Scientist: A tyrosine sits on a helix of our target, an XRE family transcriptional regulator, right where the nanobody is modelled to dock.

The target sequence: MDKDLAHRNILSRFYQALDDLIAKKIIRGVNTYCRLYGIDRRNLTKQREDLSRSIFDVSWLVPLVSVYNISATWLLTGTGEMYT

The starting nanobody: EVQLVESGGGLVQPGGSLRLSCAASGRISSGMILAWFRQAPGQEREFVAGIVLIFGNKLYADSVRGRFTNSRDNSKNTLYLQMNSLRAEDTAVYYCAAIVNVPDVDDIGESSVDYWGQGTLVTVSS

Here is the predicted structure of the unmutated complex.
Amino acid sequence: MDKDLAHRNILSRFYQALDDLIAKKIIRGVNTYCRLYGIDRRNLTKQREDLSRSIFDVSWLVPLVSVYNISATWLLTGTGEMYT
Amino acid sequence: EVQLVESGGGLVQPGGSLRLSCAASGRISSGMILAWFRQAPGQEREFVAGIVLIFGNKLYADSVRGRFTNSRDNSKNTLYLQMNSLRAEDTAVYYCAAIVNVPDVDDIGESSVDYWGQGTLVTVSS
């Protein structure tokens, strides 16, 4: 797997998990995630529009794992289940 | 089970300052918000300020923004509220609160709170 594909796949799973939290009404929207965890919503949106961009911050992953029980293994590798 | 104990309330003149403390103990997780609420006579308890523990992001009600500063000590067991430029309308019982999860940060209110402290009275009066 090349590095660019690995980067895009991790980000794709980040946004998939975020969307799932919203669909389950665990958070109301992307703005909730951004305001709680100090993430610039514009950057999060721009990174989603082009997964190859390098404005992603790895700290964006941390609340998914620490607060919302998203699997770190699944986020990084795509293996296993989304939730722990 | 989280235990919250406030201190530092008292009588202060308008324009004055006070610093409130909240000692937090028990099962405190990094996903929680530690917050200050206040209740004036005849009113519901209203959100004042909060800290999201995981990265320390700070939240403020519009009525106190610029005058109040919340903070957390390096040992992470004490929450502070520095209140400056106090006004008569700031008179209230101030409560420390712990919120386990909030689905909408714009709707943080009394019903969001999972654990309350006992309250400390702040009176702003000449």
């Amino acid at each position: 797997m090349d590095k660019d594909l690995a980067h895009r796949n991790i980000l794709s799973r980040f946004y998939q998990a975020l969307d799932d939290l919203i669909a389950k009404k665990i958070i109301r929207g992307v703005n909730t995630y951004c305001r709680l965890y100090g993430i610039d919503r514009r950057n999060l949106t721009k990174q989603r529009e082009d997964l190859s961009r390098s404005i992603f911050d790895v700290s964006w992953l941390v609340p998914l794992v620490s607060v919302y029980n998203i699997s770190a293994t699944w986020l990084l590798t795509g293996t296993g289940e989304m939730y722990t | 089970e989280v235990q919250l104990v406030e201190s530092g309330g008292g009588l202060v003149q308008p324009g004055g300052s006070l610093r409130l403390s909240c000692a937090a103990s028990g099962r405190i997780s990094s996903g929680m918000i530690l917050a200050w609420f206040r209740q004036a006579p005849g009113q519901e308890r209203e959100f004042v300020a909060g800290i999201v523990l995981i990265f320390g992001n700070k939240l403020y009600a519009d009525s106190v923004r610029g005058r109040f500063t919340n903070s957390r000590d390096n040992s992470k067991n004490t929450l502070y509220l520095q209140m400056n430029s106090l006004r008569a309308e700031d008179t209230a019982v101030y409560y420390c609160a712990a919120i386990v999860n909030v689905p909408d940060v714009d709707d943080i209110g009394e019903s969001s709170v999972d654990y309350w402290g006992q309250g400390t009275l702040v009176t702003v009066s000449s």

Numbering runs sequentially along each chain, without an antibody scheme. How do they meet?

Colleague: The binder's CDR2 loop rests on that tyrosine, target Y37, and its neighbours. CDR3 forms salt bridges from D104 and D106 to target R28 and R35, respectively. All structures and outcomes here are computed, with nothing measured at the bench. Each trial mutates the parent, the best binder so far.

Scientist: What does V105F do in CDR3?

Colleague: It comes out behind in the prediction. Valine touches target R35 and L36, and phenylalanine adds T32. The extra contact brings no benefit, perhaps because the ring is too bulky here.

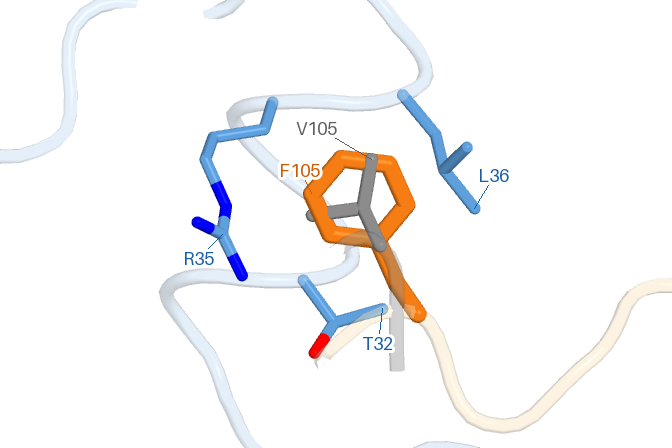
V105F beside target T32, R35 and L36, with the old side chain gray, the new one orange and the target blue. Throughout, dashed lines are the polar contacts of just the one model drawn; the text counts only contacts that most of the models share.

Scientist: And I54L, in CDR2?

Colleague: That comes out ahead and becomes the parent. Both isomers lie against target Y37, V62 and P63, but binder V105 now touches target T32 and gains a backbone hydrogen bond to it. Leucine's different branching may let the binder settle better.

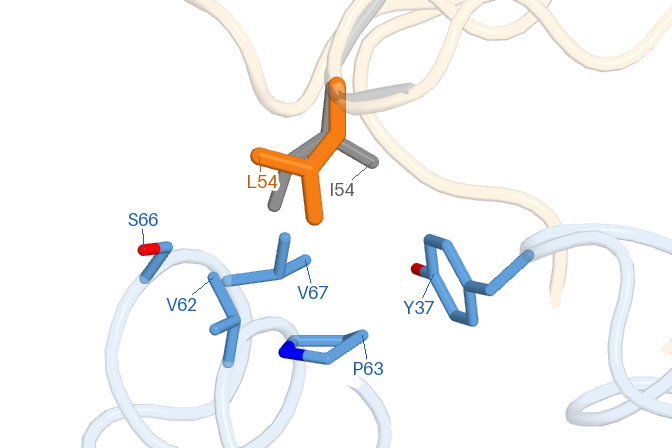
I54L with target Y37, V62 and P63.

Scientist: What about P103N, in CDR3?

Colleague: The prediction puts it ahead, so it carries forward. Either residue makes a backbone-to-backbone hydrogen bond with target R28, so the contacts don't explain the gain. Releasing proline's constraint on the loop might help.

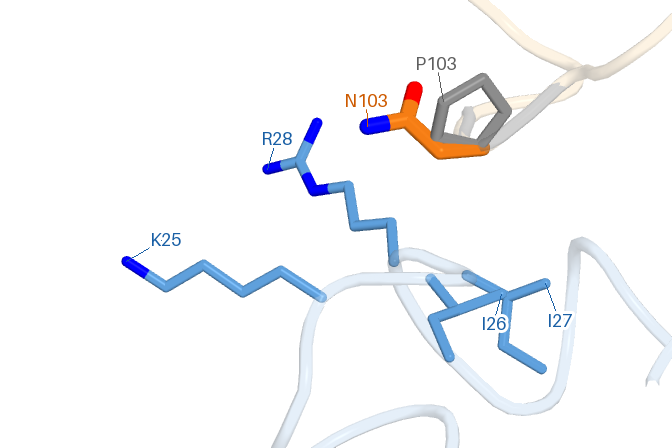
P103N near target K25, I26, I27 and R28.

Scientist: Suppose we combine F55I, N103E and D104L?

Colleague: They come out far behind, without a reliable docking arrangement. In the parent, F55 covers target Y37, S59, V62 and P63, while D104 pairs with target R28. Losing the ring or the salt bridge could matter, as could the new glutamate.

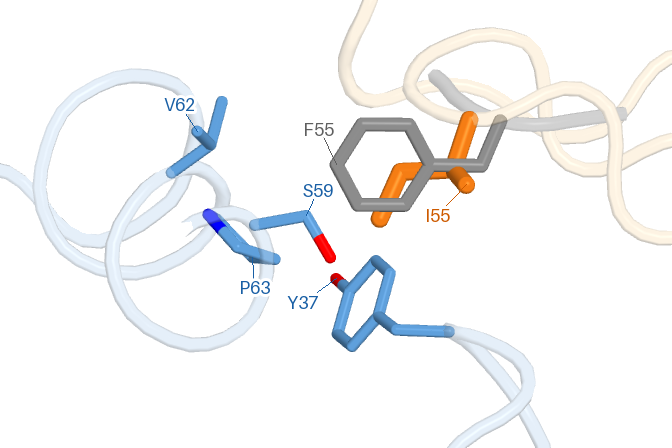
F55I with target Y37, S59, V62 and P63.

Scientist: How do I33L, N103R and S112D fare?

Colleague: Together they come out ahead, making a new parent. Arginine keeps the backbone bond, lies against target I27 and hydrogen-bonds to the backbone of target K25, despite the nearby positive charge of R28. Binder V102 also picks up contact with target L36. In CDR1, I33 only grazes that leucine, and neither L33 nor CDR3's D112 holds a lasting contact. Arginine's reach is a plausible explanation, though it isn't isolated.

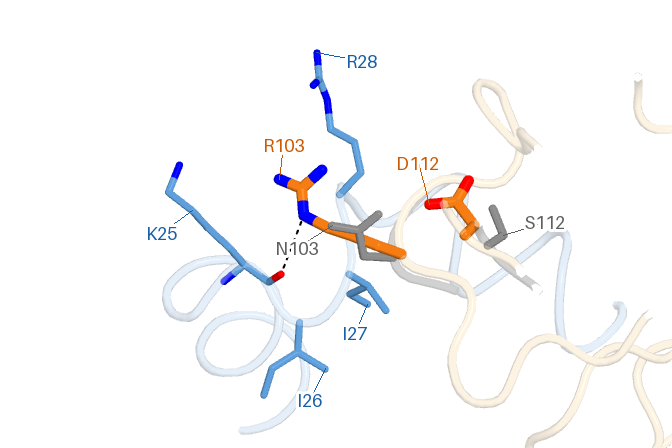
N103R and S112D, with target K25, I27 and R28.

Scientist: What happens with F55W?

Colleague: It comes out about level, and the parent stays. Tryptophan keeps target Y37, V62 and P63 and adds S59. However, binder L54 loses target V62, and binder N57 loses its hydrogen bond to the target R35 backbone. Gains and losses may cancel.

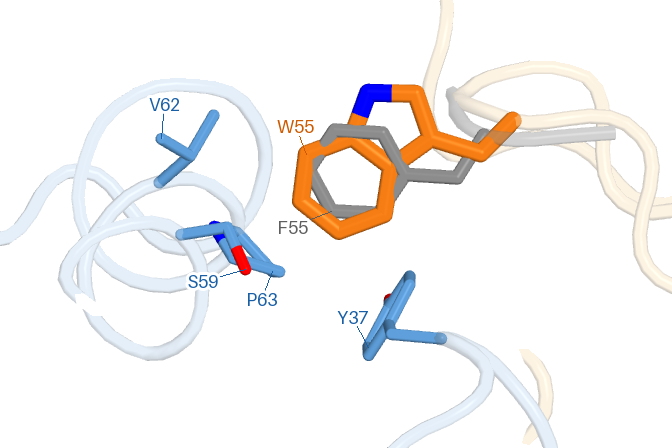
F55W against target Y37, S59, V62 and P63.

Scientist: And F55N with R103P?

Colleague: That pair lands far behind. N55 trades the ring's nonpolar contacts for a hydrogen bond to the target Y37 backbone, and binder N57 gains one to the target L36 backbone. Proline keeps only the bond with target R28. The new polar contacts apparently cannot replace what both loops give up.

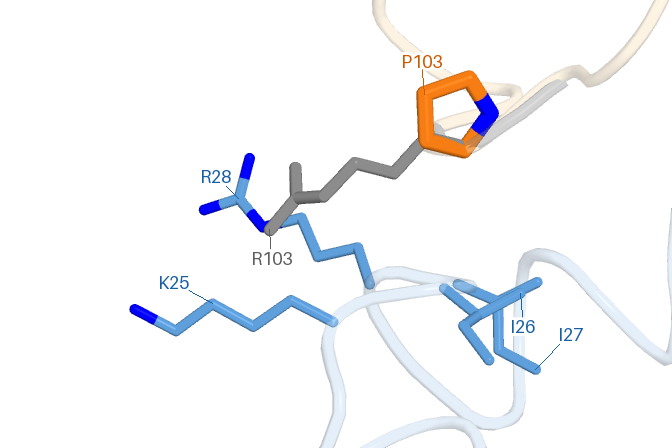
R103P beside target K25, I27 and R28.

Scientist: What of N101L and R103Y, both in CDR3?

Colleague: They come out ahead, and both pass into the parent. Tyrosine gives up the hydrogen bond to target K25 but spreads across K25, I26, I27 and R28, keeping the R28 backbone bond. A neutral ring should suit those isoleucines and the hydrocarbon stems of lysine and arginine, without charge repulsion. N101 just brushes target V67, and L101 brushes V67 and Y68. Either mutation may contribute.

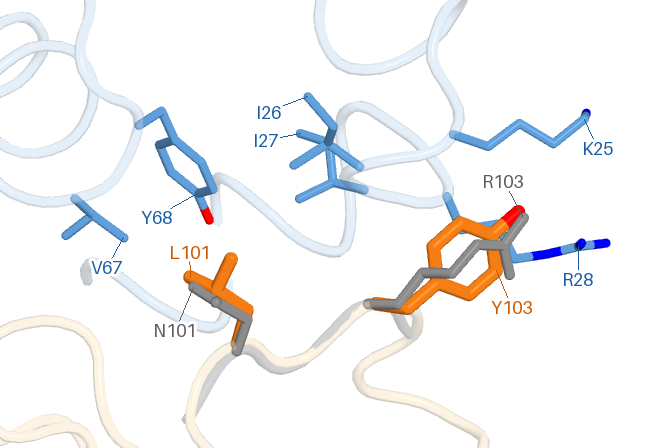
R103Y and N101L, with target K25 through R28, V67 and Y68.

Scientist: How about Y103P, V105I and D106E?

Colleague: The prediction leaves them far behind. Proline retains the backbone bond but loses tyrosine's broad coverage. I105 adds target L36 to valine's contacts. E106 keeps aspartate's hydrogen bond to target N31 but loses the R35 salt bridge, so the same charge doesn't guarantee the same pairing.

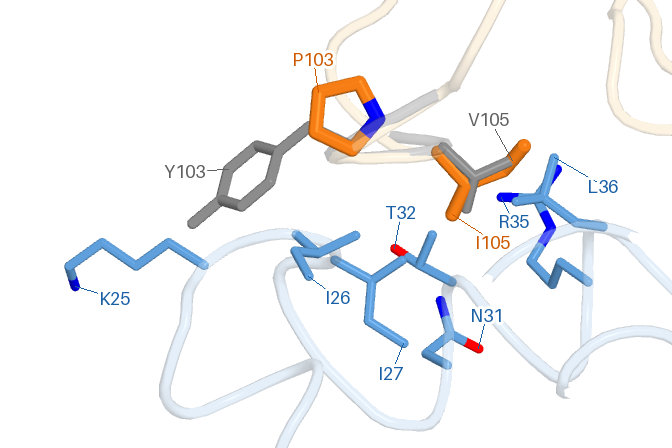
V105I and Y103P, with target K25, I26, I27, T32, R35 and L36.

Scientist: What do N57F, L101F and Y103E give?

Colleague: A design that comes out far behind. F57 exchanges its hydrogen bond to the target R35 backbone for contact with Y37 and G38, and F101 settles against target V67. E103 keeps the backbone bond, but its side chain touches only target I27, with no salt bridge to K25 or R28. Lost tyrosine coverage may outweigh the two added rings.

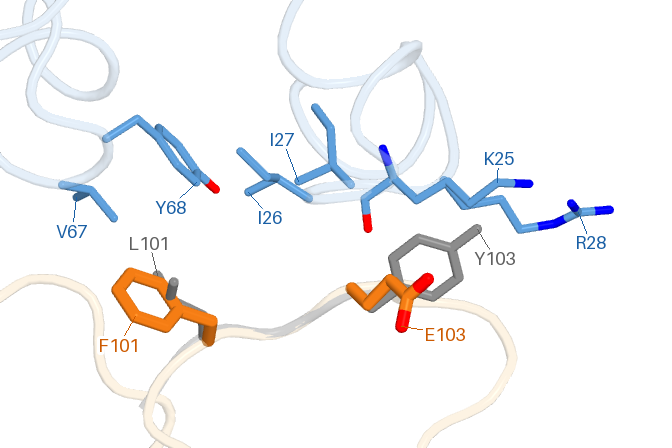
Y103E and L101F, with target K25 through R28, V67 and Y68.

Scientist: And N57L alone, in CDR2?

Colleague: It comes out roughly even and isn't kept. The hydrogen bond to target R35 gives way to contacts with L36, Y37 and G38, seemingly a fair exchange.

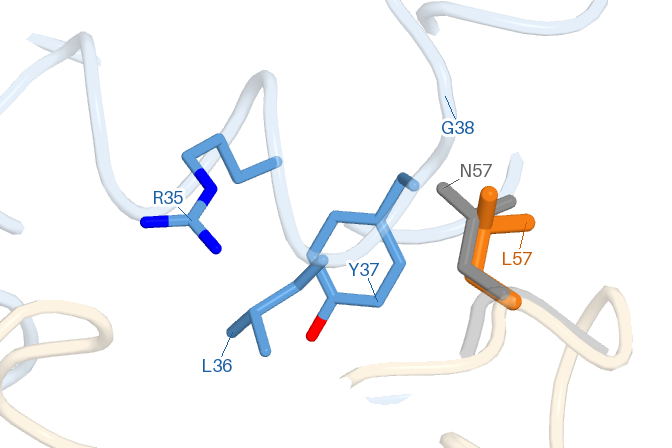
N57L beside target R35, L36, Y37 and G38.

Scientist: What about F55N, L101R and Y103P?

Colleague: Far behind is where they land, and the model finds no convincing placement. Both aromatic side chains disappear, and a charge replaces the leucine near target V67 and Y68. Their separate effects can't be untangled.

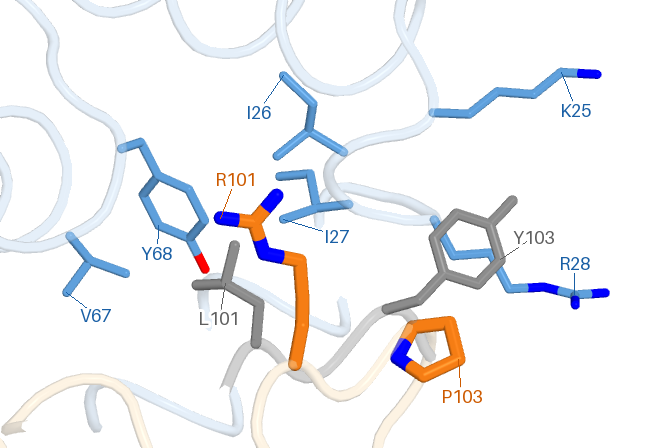
Y103P and L101R, with target K25 through R28, V67 and Y68.

Scientist: And just Y103P with V105I?

Colleague: They come out far behind too, so the earlier drop doesn't require D106E. Isoleucine again adds target L36, and binder L101 gains contact with target Y68. But proline leaves tyrosine's patch uncovered, and binder D106 loses its bond to target N31. I suspect the missing ring, though V105I may contribute.

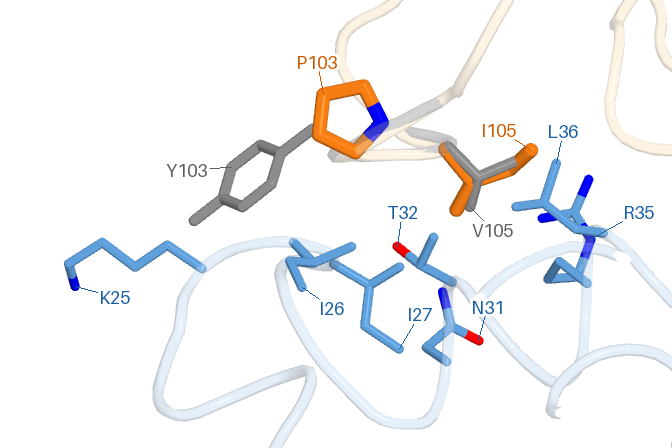
V105I and Y103P, with target K25, I26, I27, N31, T32, R35 and L36.

Scientist: How does L59A with Y103V do?

Colleague: It falls far behind in the prediction. CDR2's L59 only skims target R35 and L36, and alanine makes no stable contact. V103 keeps the backbone bond, but its side chain reaches only target I27. Binder L101 gains target Y68. Being nonpolar may not suffice at 103 without size, although L59A could also be costly.

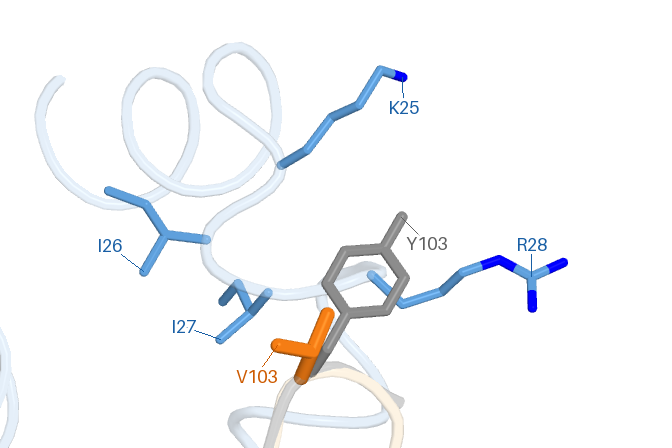
Y103V near target K25, I26, I27 and R28.

Scientist: What about F55N with Y103P?

Colleague: This pair comes out far behind. N55 touches target Y37 and bonds to its backbone, but abandons V62 and P63, while P103 keeps only its backbone bond. Binder N57 gains a bond to the target L36 backbone and binder L101 touches target Y68, yet these seem poor substitutes for two rings.

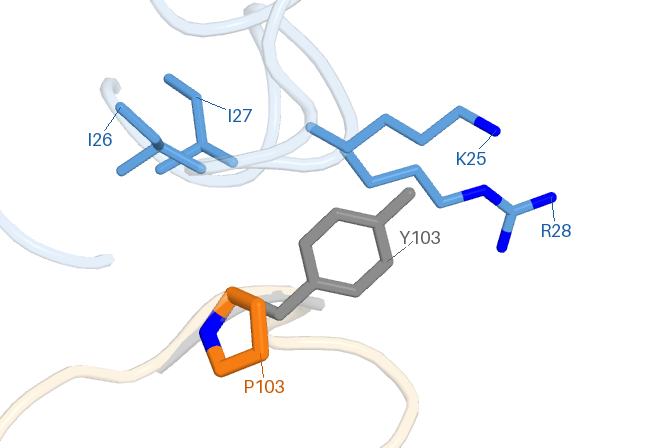
Y103P near target K25, I26, I27 and R28.

Scientist: And L54W with Y103Q?

Colleague: They come out behind. Tryptophan, perhaps too large, loses leucine's hold on target Y37, V62 and P63. Glutamine bonds to the backbones of target K25 and R28 but lacks tyrosine's broad contact. Binder F55 and L101 gain target V67 and Y68, respectively, apparently without making up the difference.

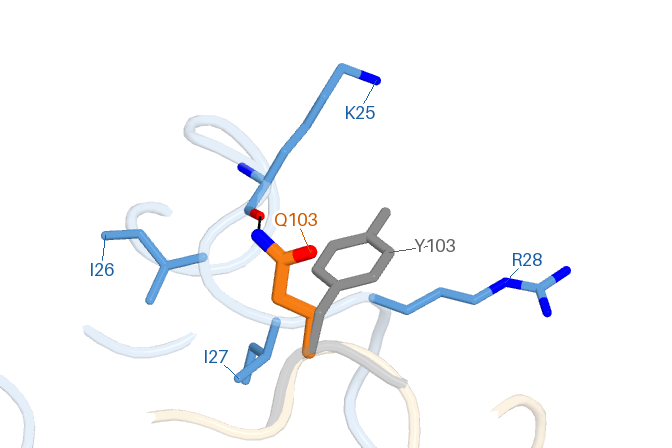
Y103Q near target K25, I26, I27 and R28.

Scientist: Which design is best overall?

Colleague: The one carrying I33L, I54L, N101L, P103Y and S112D. It comes out far ahead of the start, with a confidently predicted interface.

Its sequence: EVQLVESGGGLVQPGGSLRLSCAASGRISSGMLLAWFRQAPGQEREFVAGIVLLFGNKLYADSVRGRFTNSRDNSKNTLYLQMNSLRAEDTAVYYCAAIVLVYDVDDIGESDVDYWGQGTLVTVSS

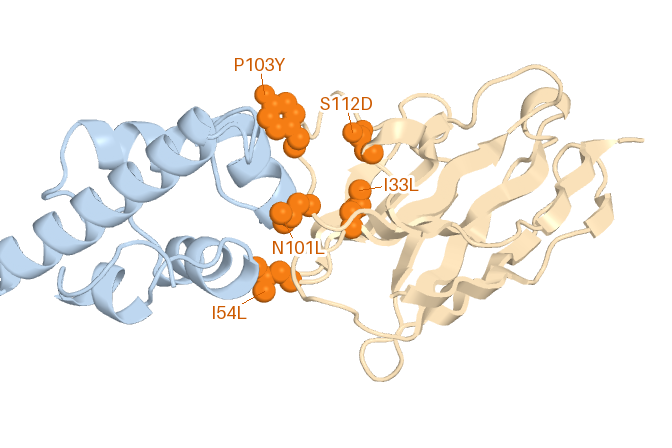
The final complex, with the target pale blue, the binder pale orange and side chains that differ from the start as orange spheres.

Scientist: So what does this target want from a binder?

Colleague: The predictions favor two well-covered patches. For target Y37, V62 and P63, that means leucine at binder 54 and an aromatic at 55. For the target loop from K25 to R28, it means tyrosine at binder 103, with a backbone bond to R28. The best design also has binder V52 and V102 against target L36, compact V105 against target T32, and aspartates at 104 and 106 pairing with target R28 and R35. Binder 57 accepts asparagine or leucine.

The predictions argue against phenylalanine at 105 and proline at 103. They also disfavor tryptophan at 54, nonaromatic residues at 55 and smaller replacements for Y103, though those are only seen alongside other mutations.